The target is a DUF86 domain-containing protein from the Parcubacteria group, possibly just one domain of it. The site is a largely helical surface, mixing hydrophobic patches with polar side chains and flanked by loops.

Target sequence: MKDDLKLPAIERYFQLAVDLMIDINIHILREGKLGAPDDLQSTFVALGECKVLENEFAKRIAPIVGARNMLVHRYEKLDKEMFLRNLKNHFSDFKTYMIQIDSYIKKTA

The binder was a 113-residue nanobody, numbered sequentially rather than by an antibody scheme.

Starting sequence: DVQLQASGGGSVQAGGSLRLSCVASQNILLFFFMGWYRQVPGSQRERVALISNDITKYAGSVEGRFTISRDNAKNSIYLQMNNLKPEDSAVYYCLANGYRDYWGQGTQVTVSS

A model of the two together, with the target as the first chain:
């Protein structure tokens, strides 16, 4: 892989970004007294149902919680190529998420 | 919580086929990957096949004989097992990877010579 020197930094940035999104999801759900899903991937879907996030985007981004879990627990048998291909599909998702969160905050502030 | 129900195991003669199913209690599009693992008594579970976003990976020992697939409408993944061999005998477990690993209860596959 041509990016081998950059991979650990990309993985760390991704992990931090996902953790931030999860924290934001939980905060919004708690403050709005909305549903509190038992699992963290469903917090994205809950925000979609409550119109904080666009519904189809919420469903598409939810799997990044599992990708973050894979990095934290170091699934040694998982193919890094499969991980990186899926990561590229979500490259812009953090930016899109923050735009939608910002729009929500401005509407309810 | 997420629940996975695996089924479709059974006994078959070598050269035969079986199709395993795994039904999730949650929309499977929310998981990063799903897959099949297998375990014989006294050994660790080993990866058989994974599927993520239409990308698939197989253990070398099953490549060309097994096919993993999914049906999003039924919240299910499948493992089509062809040309079965006695060494394929094991308990097969499905896995969904979300916030944590979610495992099914397993289904026994027994291949006789």
């Amino acid at each position: 892989m041509k990016d081998d020197l950059k991979l650990p930094a990309i993985e760390r940035y991704f992990q931090l970004a996902v953790d931030l999104m999860i924290d934001i999801n939980i905060h919004i759900l708690r403050e709005g007294k909305l549903g509190a899903p038992d699992d963290l991937q469903s917090t994205f879907v809950a925000l979609g149902e409550c119109k904080v996030l666009e519904n189809e985007f919420a469903k598409r981004i939810a799997p990044i919680v599992g990708a973050r879990n894979m990095l934290v627990h170091r699934y040694e048998k998982l193919d890094k190529e499969m991980f990186l291909r899926n990561l590229k599909n979500h490259f812009s998702d953090f930016k899109t998420y923050m735009i939608q969160i910002d729009s929500y905050i401005k509407k309810t502030a | 919580d997420v629940q996975l129900q695996a089924s479709g195991g059974g006994s078959v003669q070598a050269g035969g086929s079986l199709r395993l199913s795994c039904v999730a209690s949650q929309n499977i599009l929310l998981f990063f990957f799903m897959g099949w693992y297998r375990q014989v008594p006294g050994s660790q579970r080993e990866r058989v096949a994974l599927i993520s976003n239409d990308i698939t990976k197989y253990a070398g020992s099953v490549e060309g004989r097994f096919t993993i697939s999914r049906d999003n409408a039924k919240n299910s993944i499948y493992l089509q097992m062809n040309n079965l061999k006695p060494e394929d005998s094991a308990v097969y477990y499905c896995l969904a990877n979300g916030y944590r690993d979610y495992w099914g209860q397993g289904t026994q596959v027994t291949v006789s010579s």

All structures and effects on binding here are computed predictions, not measurements. Each variant was built on the best design so far, the incumbent, and compared with it. Edited residues belong to the binder, and the residues they touch belong to the target.

## Variant 1: S52A+G98N

In CDR2, Ser52 packed on Met82 and hydrogen-bonded to Asn86. In CDR3, Gly98's backbone bonded to Asn69. Following S52A+G98N, the complex was predicted to be far less stable. No reliable pose emerged, so the lost hydroxyl and the added bulk both remain suspects.

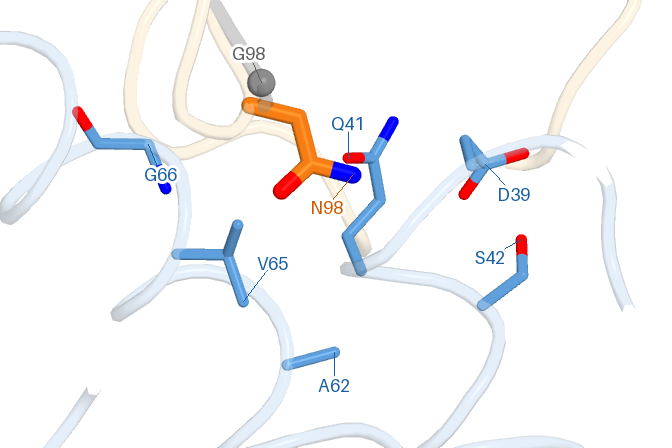
G98N laid onto the earlier pose near Asp39, Gln41 and Gly66, with the old side chain gray, the new one orange and target residues blue. Each close-up shows one of several predicted models, with close polar atoms joined by dashes; only those that persist from model to model count as bonds in the text.

## Variant 2: G98S+Y102N

This pair changed Gly98 and the nearby Tyr102, which grazed Asp39 and Gln41. Once it was made, the modelled interaction was undermined. Ser98 kept the backbone bond, but Asn102 found no steady partner. The binder's Lys57 also approached the target's Arg85, a possible source of repulsion.

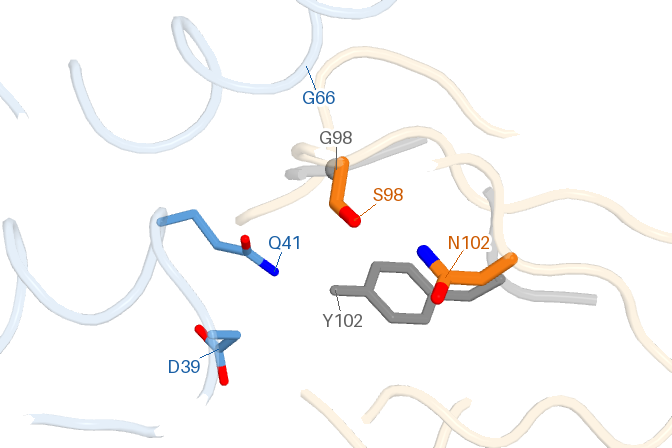
G98S+Y102N with target Asp39, Gln41 and Gly66.

## Variant 3: F32K+N97F

CDR1's Phe32 lay against Gly66, Ala67, Phe83 and Asn86, while CDR3's Asn97 rested on Gly66. In terms of predicted binding, F32K+N97F made the binder far inferior to the incumbent. The pose was uncertain, but a charge in a mostly hydrophobic patch or a ring crowding the helix could explain the loss.

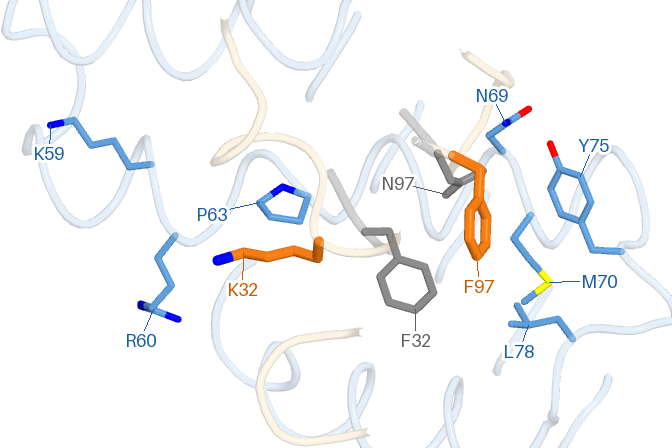
F32K+N97F laid onto the earlier pose, with target Pro63, Asn69, Met70 and Leu78.

## Variant 4: L29Y+D101F

Leu29 in CDR1 only brushed Lys59 and Pro63, and Asp101 in CDR3 packed against and hydrogen-bonded to Tyr75. For this variant, predicted affinity improved, and it became the incumbent.

Tyr29 packed on Lys59, and Phe101 on His73. The binder's Asn97 gained hydrogen bonds to Asn69 and the Gly66 backbone, although Gly98 lost its bond to Asn69. Broad aromatic surfaces plausibly outweighed Asp101's lost bond, but neither edit can take sole credit.

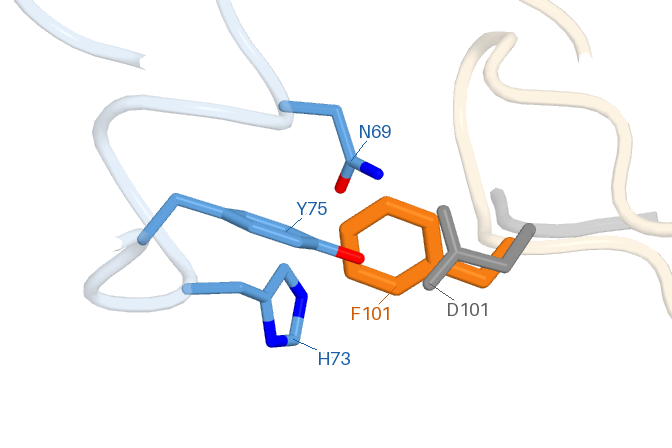
D101F with target Asn69, His73 and Tyr75.

## Variant 5: Y29F+Y99Q

Tyr29 lay on Lys59. CDR3's Tyr99 packed on Ile22, Leu40 and Val65, with a backbone bond to Gln41. The predicted consequence of Y29F+Y99Q was strengthened binding, and both edits were carried forward.

Phe29 touched Val45 as well as Lys59. Gln99 retained the Gln41 bond, packed on Asp39 and Leu40, and hydrogen-bonded to Leu40's backbone. A plain ring may suit the valine, and a flexible amide the exposed backbone.

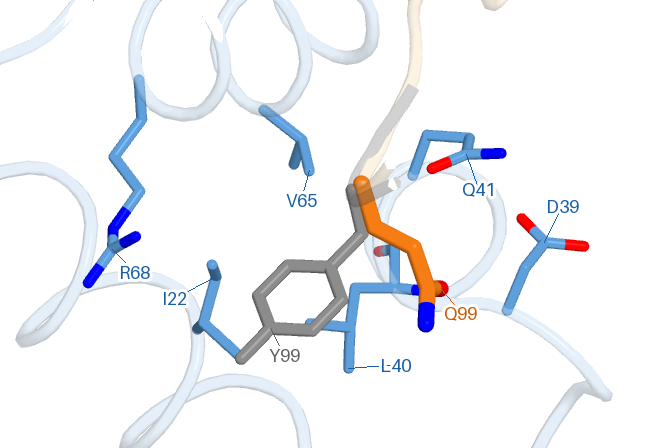
Y99Q with target Asp39, Leu40, Gln41 and Val65.

## Variant 6: F29S+N97L

Phe29 covered Val45 and Lys59, and Asn97 bonded to Gly66 and Asn69. Following F29S+N97L, the complex was expected to be much less stable. No dependable pose was found. Serine offers little packing surface, and leucine cannot reproduce an amide's hydrogen bonds, so either could have hurt.

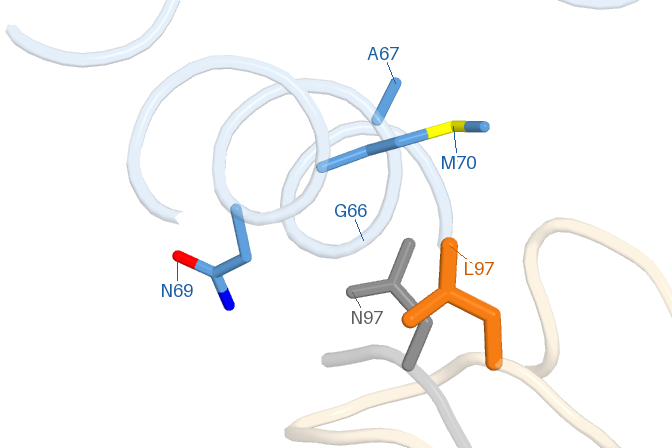
N97L with target Gly66, Ala67, Asn69 and Met70.

## Variant 7: G98M+Y102N

Gly98 now skimmed Gln41, Val65, Gly66 and Asn69, while Tyr102 hydrogen-bonded to Gln41. Once these edits were made, the predicted interaction was severely undermined. Met98 packed on Asp39 and Gln41, but Asn102 had no steady contact and the binder's Asn97 lost both bonds. The added bulk may have shifted CDR3.

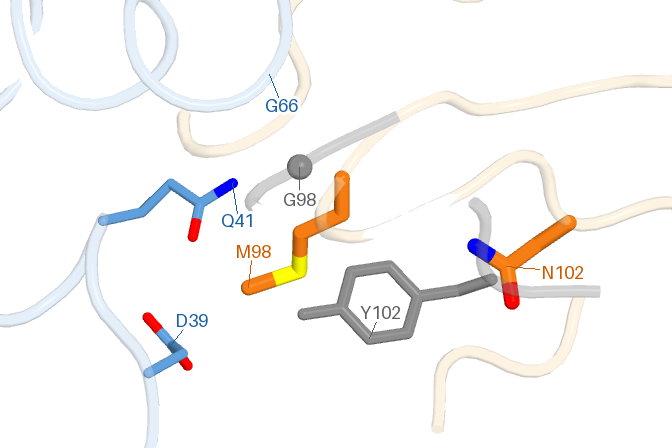
G98M+Y102N with target Asp39, Gln41 and Gly66.

## Variant 8: Q26K+G98Q

CDR1's Gln26 hydrogen-bonded to Asp39, and Gly98 touched the target only lightly. This pair presumably made the binder far inferior to the incumbent in modelled binding. Lys26 formed a salt bridge with Asp39, and Gln98 bonded to it too. However, the binder's Asn97 lost its Gly66 bond and CDR2 lost some packing, suggesting that the new contacts came at the cost of overall fit.

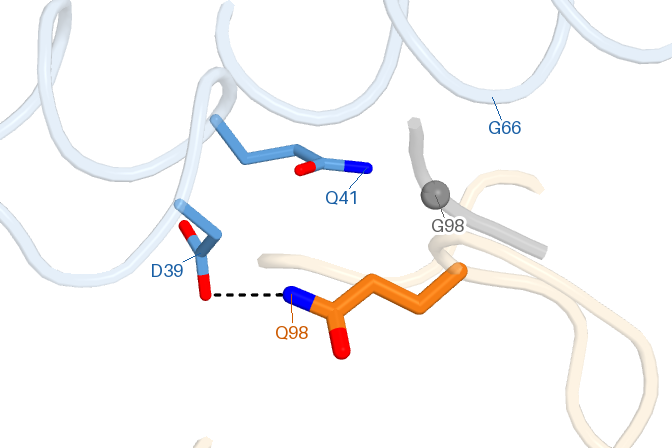
G98Q with target Asp39, Gln41 and Gly66.

## Variant 9: F101G+Y102L

Phe101 packed on His73 and Lys77, and Tyr102 bonded to Gln41. For this variant, computed affinity declined sharply. Gly101 merely grazed Asn69 and Glu76, and Leu102 held no lasting contact. Losing both rings probably removed too much of CDR3's grip.

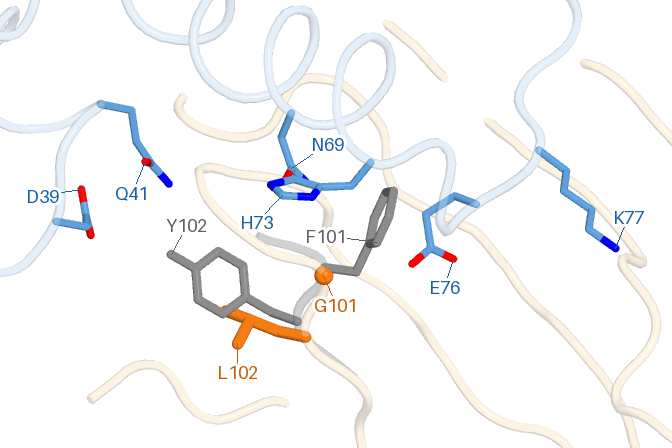
F101G+Y102L with target Gln41, His73 and Lys77.

## Variant 10: R100G+Y102W

CDR3's Arg100 scarcely reached Asn69, while Tyr102 held its Gln41 bond. The predicted consequence was greatly weakened binding. Gly100 still brushed Asn69, Trp102 only brushed Gln41, and the binder's Asn97 lost its Gly66 bond. Tryptophan may be no substitute for a well-placed hydroxyl, or glycine may have loosened the loop.

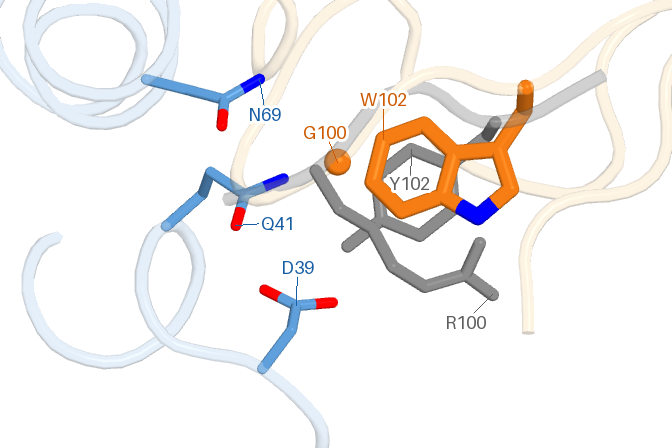
R100G+Y102W with target Asp39, Gln41 and Asn69.

## Variant 11: F29D+K57R

Phe29 packed on Val45 and Lys59. CDR2's Lys57 packed on Asp79 and Met82 and formed salt bridges with Asp79 and Glu81. Following F29D+K57R, the modelled complex was less stable. Asp29 barely reached Lys59 despite their opposite charges, and Arg57 kept both bridges but came close to the target's Arg85. Lost packing, repulsion or both could be responsible.

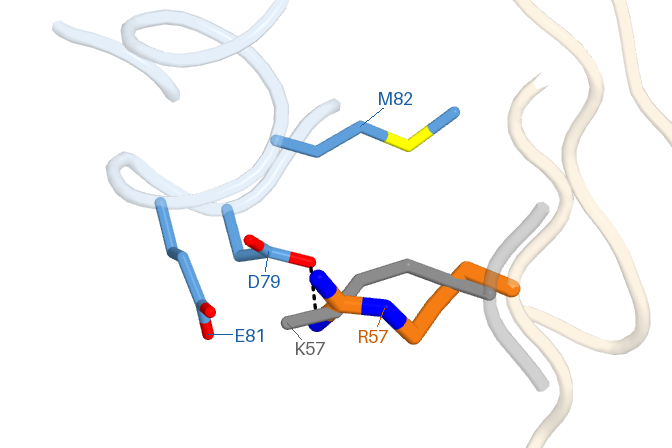
K57R with target Asp79, Glu81 and Met82.

## Variant 12: K57N+G98T

These edits replaced the salt-bridging Lys57 and the lightly touching Gly98. Once they were made, the predicted interaction was badly undermined. Asn57 managed only a hydrogen bond to Asp79. Thr98 packed on Gln41 and made a backbone bond to Asn69, but the binder's Gln99 and Tyr102 lost their Gln41 bonds. The missing charge and a crowded loop may both have contributed.

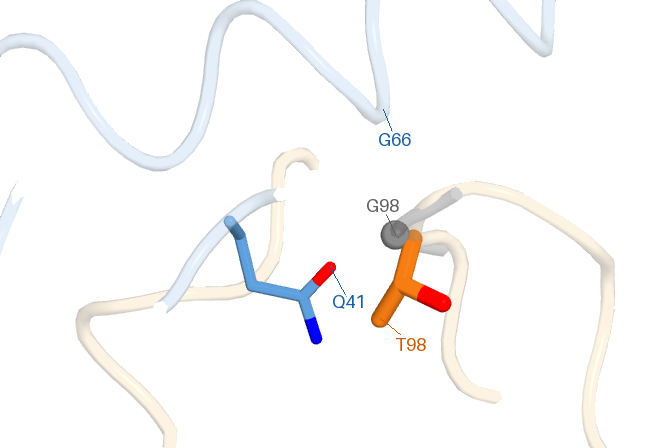
G98T with target Gln41 and Gly66.

## Variant 13: L50A+G98E

CDR2's Leu50 packed on Leu78 and Met82, and Gly98 sat near Gln41. In predicted binding, this variant was far inferior to the incumbent. Ala50 reached only Met82, Glu98 brought a negative charge near Asp39, and the binder's Asn97 again lost its Gly66 bond. Repulsion may have compounded the general cost of replacing this glycine.

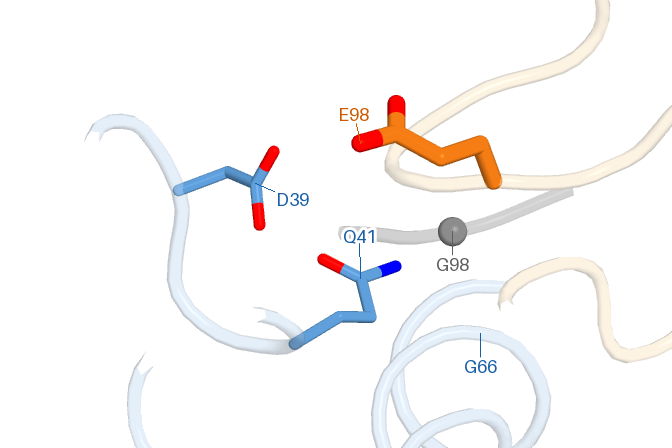
G98E with target Asp39, Gln41 and Gly66.

## Variant 14: F29L+Q99Y

This pair restored two starting residues, replacing Phe29 on Val45 and Lys59, and Gln99 on Asp39, Leu40 and Gln41. Predicted affinity declined. Leu29 only grazed Pro63, and Tyr99 packed on Leu40 and Val65 without bonding to Leu40's backbone. That supports Phe29 and Gln99 as a pair, without separating their contributions.

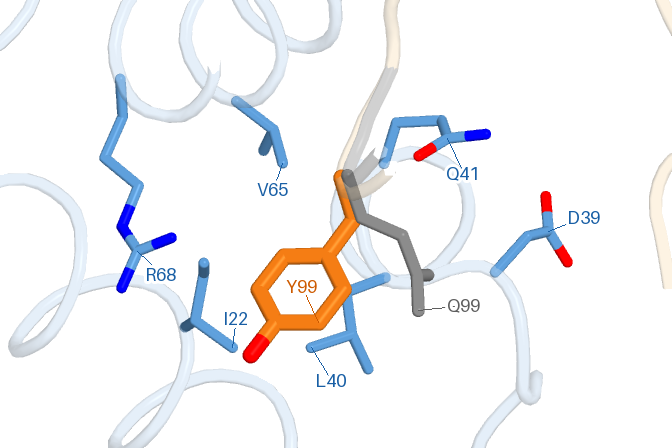
Q99Y with target Leu40, Gln41 and Val65.

## Variant 15: Q26N+F33Y

In CDR1, Gln26 bonded to Asp39, and Phe33 packed on Met70, Lys77 and Leu78. The predicted consequence was roughly preserved binding, and the incumbent stayed. Asn26 kept the bond, Tyr33 shifted to Met82, and the binder's Phe32 lost contact with Phe83 and Asn86. The contacts do not explain why this cost so little.

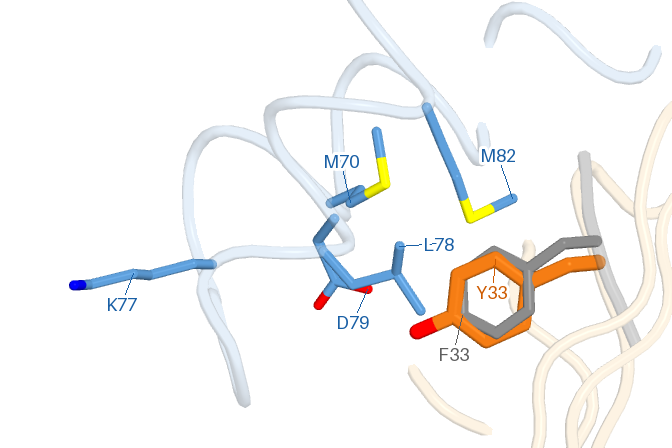
F33Y with target Met70, Lys77, Leu78 and Met82.

## Variant 16: K57S+Q99S

Lys57 bridged Asp79 and Glu81, and Gln99 bonded to Leu40 and Gln41. Following K57S+Q99S, the complex was predicted to be less stable. Ser57 only hydrogen-bonded to Asp79, while Ser99 kept the Gln41 bond but lost the one to Leu40. Both serines probably lacked reach, and position 57 also lost its charge.

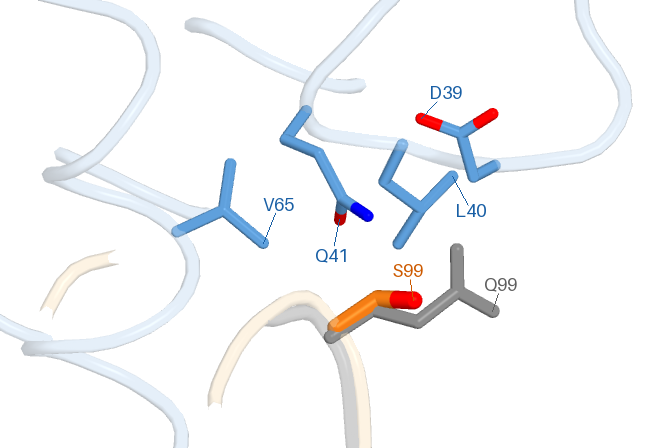
Q99S with target Asp39, Leu40, Gln41 and Val65.

## What this target wants

The best design was variant 5, carrying L29F+Y99Q+D101F relative to the start. It was predicted to bind far better than the starting nanobody, with a confidently modelled interface.

Final sequence: DVQLQASGGGSVQAGGSLRLSCVASQNIFLFFFMGWYRQVPGSQRERVALISNDITKYAGSVEGRFTISRDNAKNSIYLQMNNLKPEDSAVYYCLANGQRFYWGQGTQVTVSS

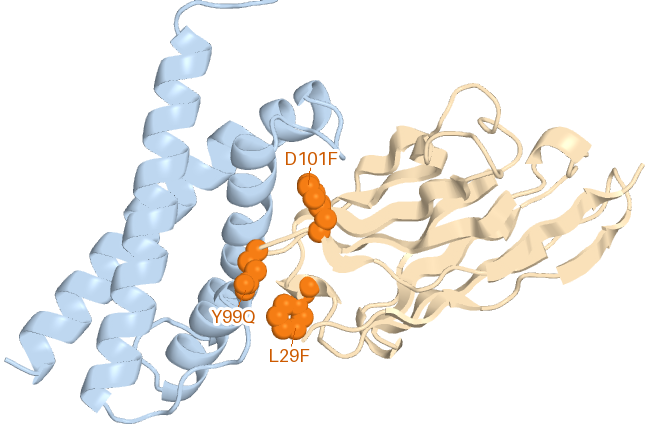
The final complex, with the target pale blue, the binder pale orange and side chains that differ from the start as orange spheres.

Because edits came in pairs, preferences at single positions are inferences. The predictions favor aromatic packing: binder Phe29 on Val45 and Lys59, Phe32 in the patch around Gly66 and Phe83, and Phe101 on His73 and Lys77. Binder Leu50 supplies hydrophobic cover for Leu78 and Met82, and position 33 appears to accept phenylalanine or tyrosine.

For the polar contacts, they favor an amide at binder position 26 for Asp39, Asn97 for Gly66 and Asn69, Gln99 for the Leu40 backbone, and Tyr102 for Gln41. Binder Lys57 suits the acidic Asp79 and Glu81.

The predictions argue against stripping those rings, putting a hydrophobic residue at 97, or bringing like charges near the target's Asp39 or Arg85. Most consistently, they favor leaving binder Gly98 alone: every variant that replaced it fared worse, even when the new side chain added contacts.